# Fitting a minibinder to a clostridial helix

Our target is a zinc-ribbon domain-containing protein from Clostridia. The site is its helical N-terminal stretch, rich in alanines and dotted with lysines and larger hydrophobic residues.

Here is the target: MDQKVKELLEKIKATAATAAEAAGKAADVASKKAGEFATVTKLNLQVFDLNTDVELLFKEIGKSVYLSHTGAEVSPDEIEQKVLEIDGKYEKIAELKETMASKKATVRCPNCDKVCDKSDAFCSSCGAAL

And here is our starting minibinder, 89 residues long: SPNSPYDREIAADNRPIARFIPQLQRDTAELLDVVRGGVFSRAEKLSIKAQVGDALKGLAAKIIDPELKQQVEDLRAAFIASMDEIIAQ

Structure prediction before any mutation:
Amino acid sequence: MDQKVKELLEKIKATAATAAEAAGKAADVASKKAGEFATVTKLNLQVFDLNTDVELLFKEIGKSVYLSHTGAEVSPDEIEQKVLEIDGKYEKIAELKETMASKKATVRCPNCDKVCDKSDAFCSSCGAAL
Amino acid sequence: SPNSPYDREIAADNRPIARFIPQLQRDTAELLDVVRGGVFSRAEKLSIKAQVGDALKGLAAKIIDPELKQQVEDLRAAFIASMDEIIAQ
Repeated sequence: MDQKVKELLEKIKATAATAAEAAGKAADVASKKAGEFATVTKLNLQVFDLNTDVELLFKEIGKSVYLSHTGAEVSPDEIEQKVLEIDGKYEKIAELKETMASKKATVRCPNCDKVCDKSDAFCSSCGAAL
Repeated sequence: SPNSPYDREIAADNRPIARFIPQLQRDTAELLDVVRGGVFSRAEKLSIKAQVGDALKGLAAKIIDPELKQQVEDLRAAFIASMDEIIAQ
């Protein structure tokens, strides 16, 4: 086999092997991140649904206030119940957002705003306490 | 926000693999030029085809990004087609 051909074959095989090793590492990371992504996507859909419910409740409260202005009889208890429902939905949204943050295992540095590992005592970029 | 740091971090994970594709494209093209310009046995041409074909197949199997995977598969198919033309002469 020609010496130039042997050199090119070995170069191509070495480059492909190095790329395959990098792809394997990326696939391992992506498999872990895909599981986390699916969970975070589900939580984001729940947050979206809750925000949609809150918007509807605000709209119904606004309609009740307008009807009262025009002289219609509107129950104060109905408005109060919708406000309590909004409060409950905001509490659930906050809980879901906290859950999503914990699954990322990261925190933002209070000094430089860089993303840091949640388990670190100090920012890896600027050294500020976390 | 649709542009969260988490979403951007996921999108960036395949950049190291993309650096090798242009090099593989250049090196396989150079190999084809050497084979076309020289005198090689049928057995040597079949060996070159198999070794490169197998290396690129192995790489493509490891890639999860569908665009990058397709680029390596296309490179492999083009190399094999070129070698088949050379062998048929």

Every structure and outcome here is predicted by a model, and none comes from an experiment. Each candidate makes replacements in the running best binder, and they carry forward only if it ranks better.

## Along the binder's first and second helices

We begin with S1N and F20N. S1 has no steady target contact, while F20, in the first helix, rests on target T15, T18 and A19. The ranking hardly moves. N20 keeps T15 and A19, so the ring seems dispensable.

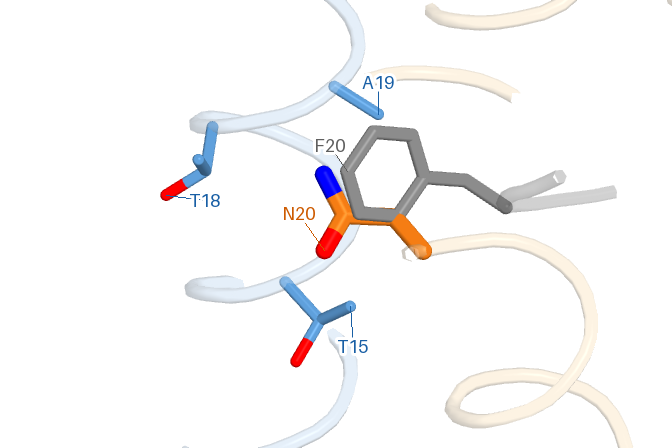
F20N beside target T15, T18 and A19, with the old side chain gray, the new one orange and the target's residues blue. These views use one predicted model apiece and draw its polar contacts as dashes; the description keeps to bonds found in a majority of the models.

Next come L24V and I63F. L24 sits against target I12, T15 and A16, and loop residue I63 grazes target A23. Predicted binding is weaker, and the binder cannot be placed reliably. Valine may be too short here, though either replacement could be responsible.

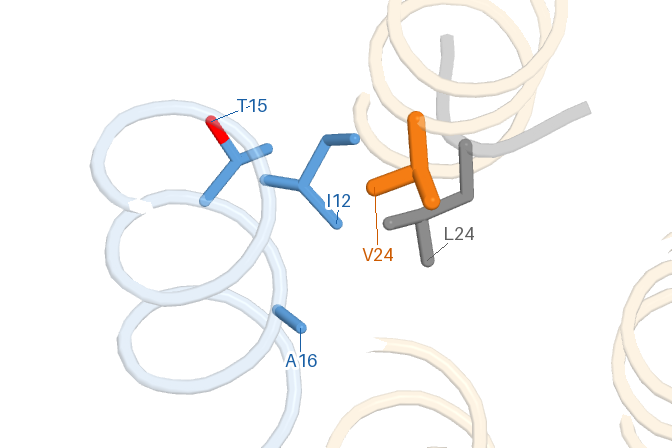
L24V with target I12, T15 and A16.

In the second helix we try I48T, A55K and K62E. I48 covers target M1, V5 and L9, A55 meets target K13, and K62 meets target A20. This candidate ranks worse, and its placement is uncertain. Lost hydrophobic packing at 48 is one plausible cause, and lysine facing lysine at 55 is another.

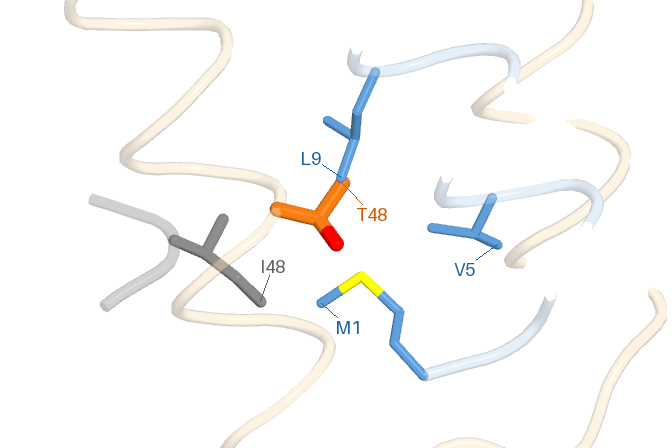
I48T with target M1, V5 and L9.

Now take Y6V, E9L and F40Y. Y6 touches target F37 and hydrogen-bonds to the backbone of target K33, a residue E9 brushes. F40 lies on target D2 and V5. Predicted affinity holds steady. V6 finds target A34, and Y40 hydrogen-bonds to target D2, so gains may offset losses.

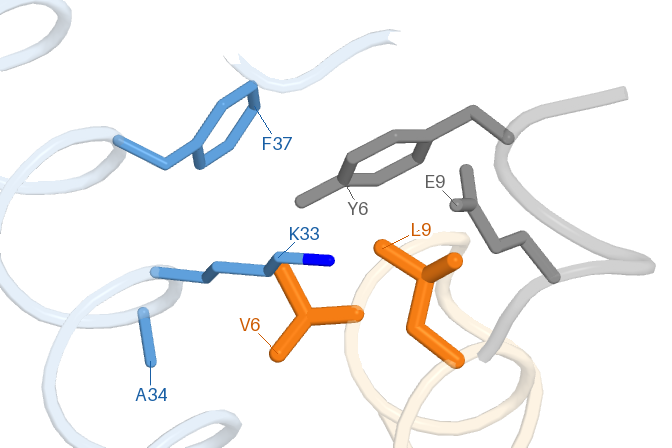
Y6V and E9L with target K33, A34 and F37.

What about I17T and L59N? I17 contacts target A22 and A23, and L59 contacts target A19 and A20. The modelled interface deteriorates sharply, leaving no dependable pose. Alanine side chains offer no hydrogen bonds, so this patch probably accommodates polar groups poorly.

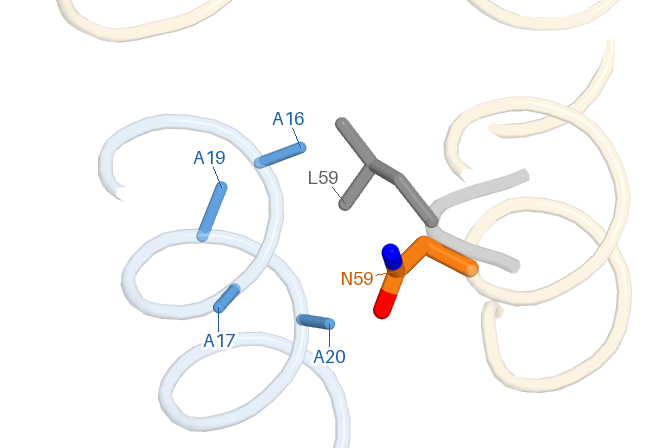
L59N, laid onto the earlier pose, with target A16, A17, A19 and A20.

## The alanine-rich stretch and its flanks

Still working from the start, we try N14S and F20H. N14 skims target A26, and F20 covers target T15, T18 and A19. Predicted affinity rises, and this becomes the running best. H20 keeps the same partners and S14 has no steady one, while binder E9 and D13 gain target K33 and S124, respectively. These contacts don't clearly explain the gain.

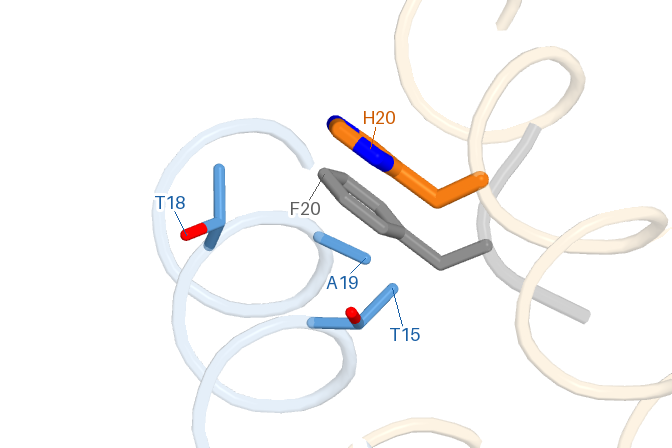
F20H with target T15, T18 and A19.

The next candidate pairs P5Y with D13Y. P5 has no stable partner, and D13 touches target S124. The modelled interface improves, so both carry forward. Y5 reaches target K118, Y13 lies across target K25, A26 and V29, and binder D7 gains a salt bridge to target K33. A broad ring plausibly suits that shallow surface, but we can't separate the tyrosines' contributions.

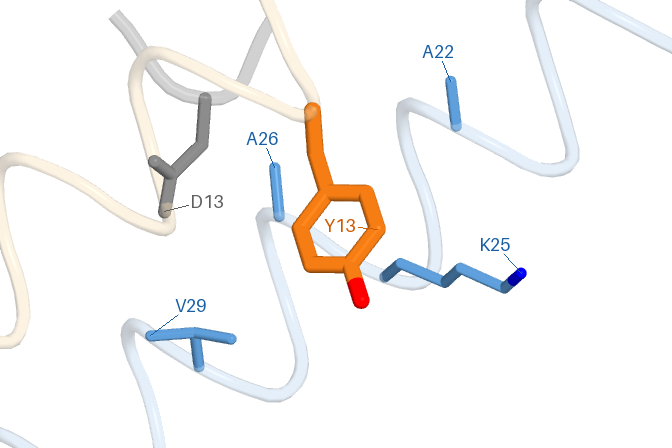
D13Y with target A22, K25, A26 and V29.

Consider I10E, E44D and L59V. I10 leans on target V29 and A30, E44 on target M1, and L59 on target A19 and A20. This candidate is predicted to bind far more weakly. E10 loses steady contact, D44 keeps M1, and V59 trades A20 for target A16. Charge at a hydrophobic contact and a shorter reach at 59 are both suspects.

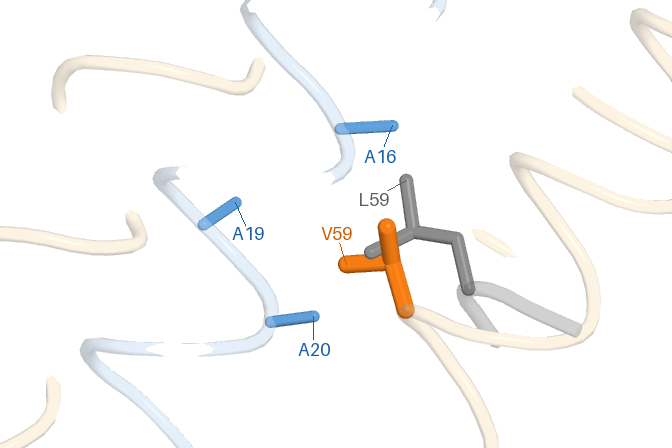
L59V with target A16, A19 and A20.

Then we have H20L and Q51M. H20 covers target T15, T18 and A19, while Q51 touches target L9 and hydrogen-bonds to target K13. Predicted binding is much the same. L20 keeps histidine's partners and M51 keeps only L9, suggesting that the hydrogen bond matters little.

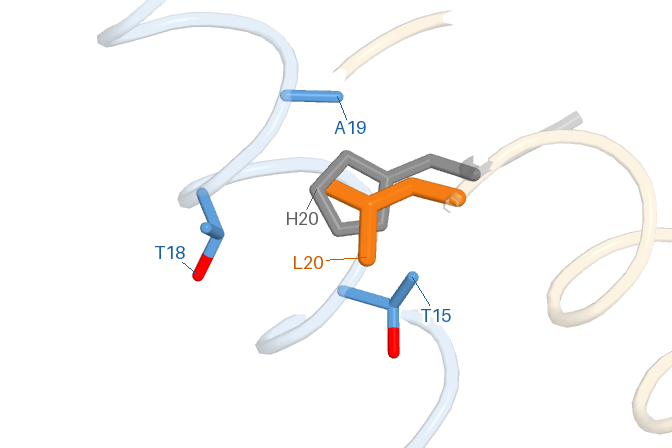
H20L with target T15, T18 and A19.

P2N and Q51V replace a loop proline with no steady contact and that same glutamine beside target L9 and K13. The ranking stays level. N2 remains free, and V51 nestles against both target residues, so nonpolar contact seems sufficient.

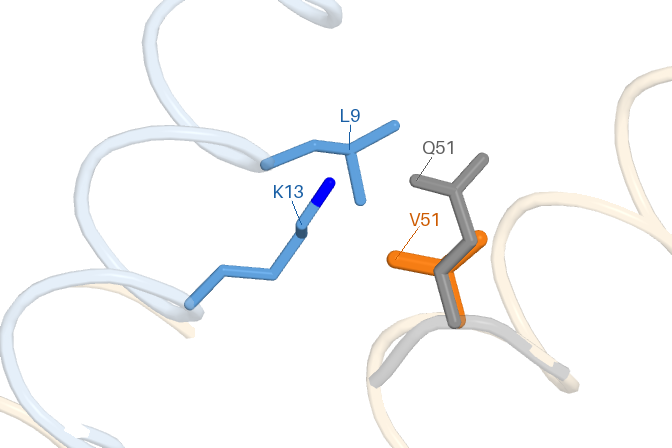
Q51V with target L9 and K13.

With Y13L and H20N, we replace the ring on target K25, A26 and V29 and the ring on target T15, T18 and A19. There is little change in predicted affinity. L13 loses V29, and N20 loses T18 but hydrogen-bonds to the T15 backbone. Binder L24 and L59 gain target A16, perhaps compensating.

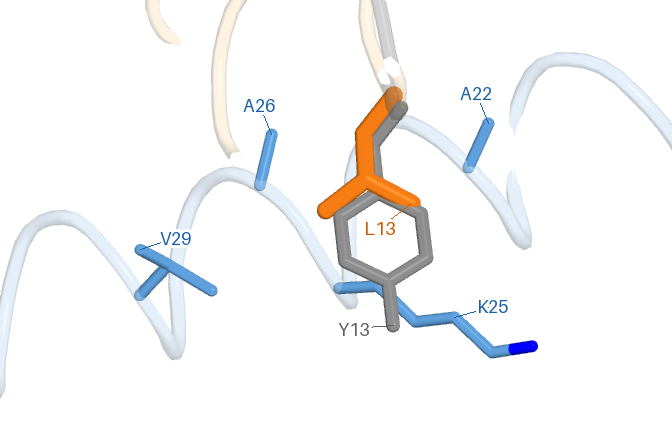
Y13L with target A22, K25, A26 and V29.

Next are Y6D, P16E and K57Y. Y6 now contacts target V29, K32, K33 and E36, hydrogen-bonding to E36, while P16 and K57 have no steady partners. Predicted binding is stronger, giving us a new running best. D6 keeps only V29, E16 and Y13 gain target A22, and Y57 stays free. Added negative charge may suit this lysine-rich helix, although no replacement is tested alone.

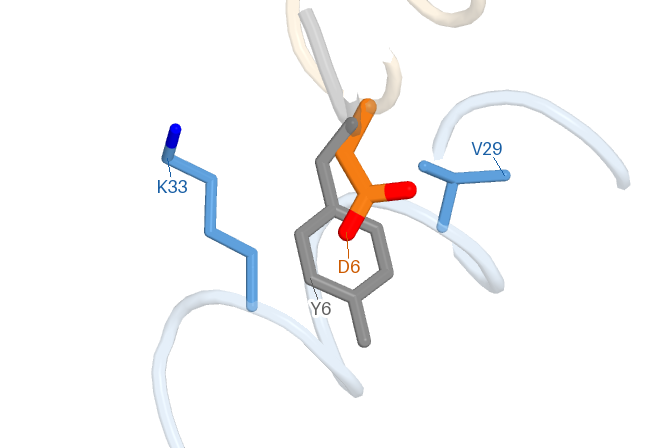
Y6D with target V29 and K33.

## Around the target's N-terminal turns

A43S and Q89N alter the binder's second helix and its tail, at positions without steady target contact. The candidate ranks about the same. Neither new residue engages the target, which is probably why.

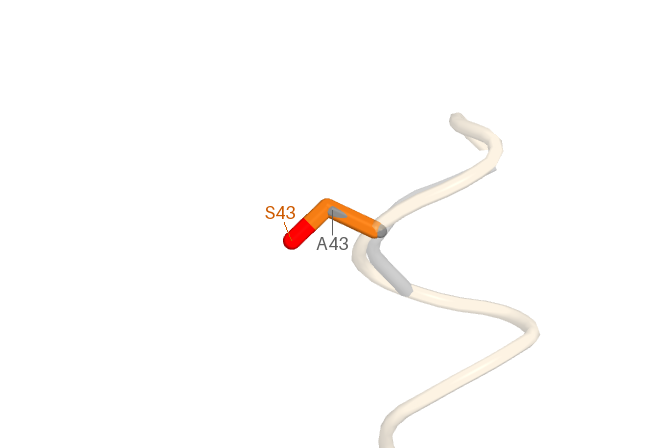
A43S, with no target residue close enough to draw.

Now for Q23K and L31F. Q23 touches target T15, and L31 fits against target V5, L8 and I12. Predicted affinity falls. K23 only grazes T15. F31 adds target L9, but binder E30 loses its salt bridge to target K4, and binder F40 and E44 lose target D2 and M1. The bulkier ring may push this end of the helix away.

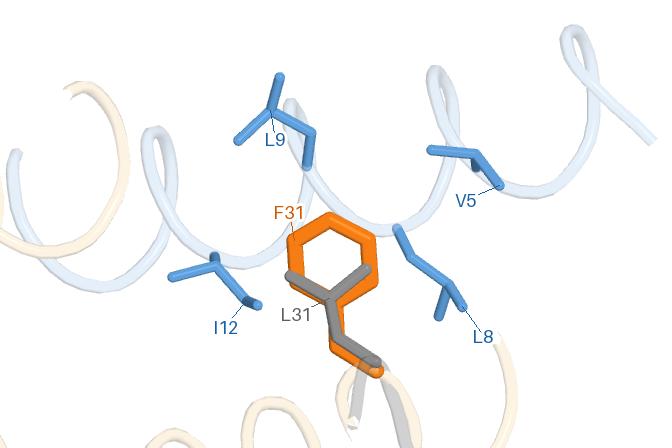
L31F with target V5, L8, L9 and I12.

A43R and Q51E revisit the non-contacting alanine and the glutamine against target L9 and K13. Predicted binding is essentially unchanged. R43 finds no partner, while E51 keeps L9 and forms a salt bridge with K13, apparently worth little more than the hydrogen bond.

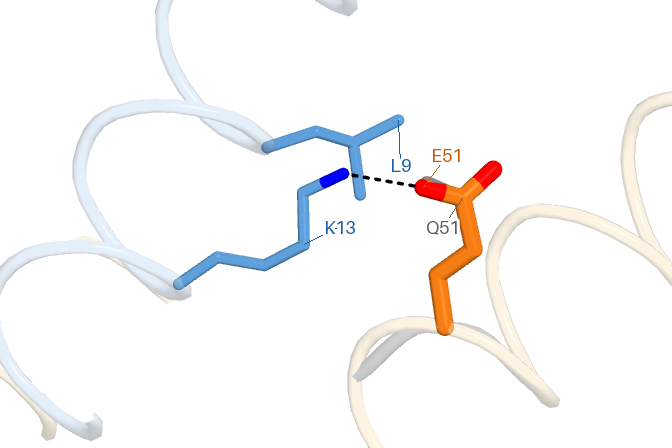
Q51E with target L9 and K13.

How about D27G and Q51R? D27 forms a salt bridge with target K11 and touches target I12, and Q51 still meets target L9 and K13. The ranking is comparable. G27 merely brushes target L8 and I12, while R51 keeps L9 and pairs with target E10. One salt bridge may substitute for the other, or neither may matter much.

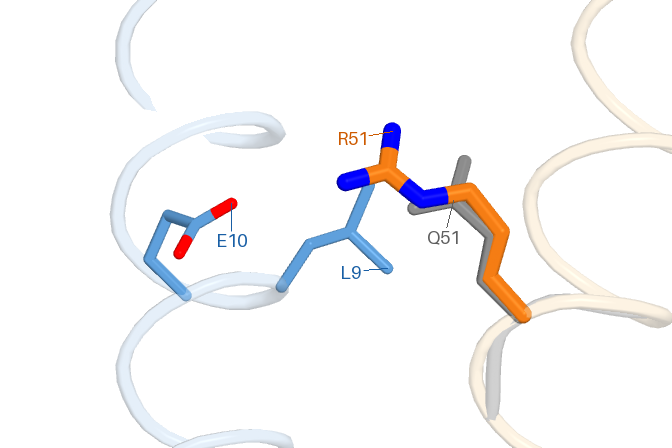
Q51R with target L9 and E10.

E44Y, S47Y and D54F put rings on the second helix. E44 rests on target M1, S47 skims it, and D54 has no steady partner. The modelled interface deteriorates. Y44 hydrogen-bonds to target D2 and touches target V5, Y47 grazes target L9, and F54 stays free. Binder I48 loses target M1 and Q51 loses target L9, so the rings may disturb existing packing.

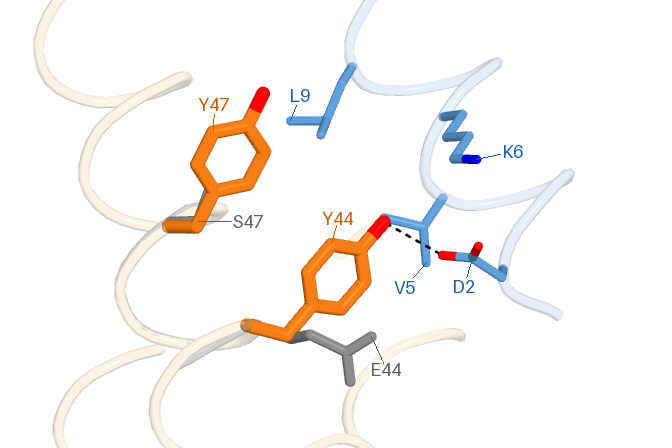
E44Y and S47Y with target D2, V5, K6 and L9.

## The whole interface

The overall best carries P5Y, Y6D, D13Y, N14S, P16E, F20H and K57Y. It ranks far better than the start, and its interface is predicted with confidence.

Here is its sequence: SPNSYDDREIAAYSREIARHIPQLQRDTAELLDVVRGGVFSRAEKLSIKAQVGDALYGLAAKIIDPELKQQVEDLRAAFIASMDEIIAQ

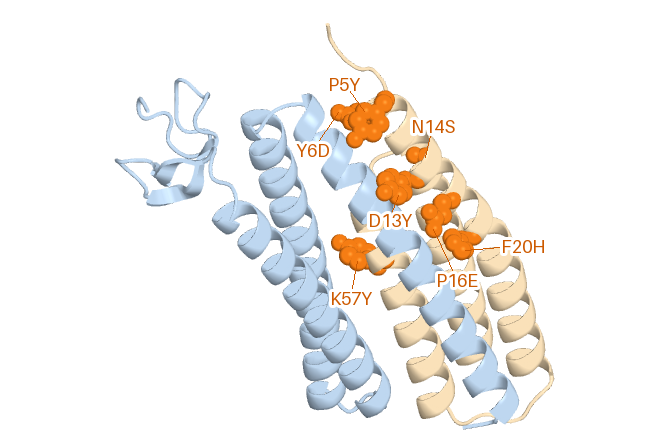
The final complex, target pale blue and binder pale orange, with side chains that differ from the start as orange spheres.

So what does this target want? The predictions favor an aliphatic stripe on the binder: L31 and I48 around target V5, L24 on target I12, I17 and L59 over the central alanines, and I10 on target V29 and A30. Every candidate that changes one of these ranks worse, though always with other replacements alongside.

Beside that stripe, the predictions favor designs with tyrosine or leucine at binder position 13 and, tentatively, acids at 6 and 16. Positions 20 and 51 accept both polar and nonpolar side chains, and new salt bridges at 51 bring no evident gain. They argue against shortening the stripe's side chains or making them polar, and against crowding the target's first turns with new rings at binder positions 31, 44 and 47.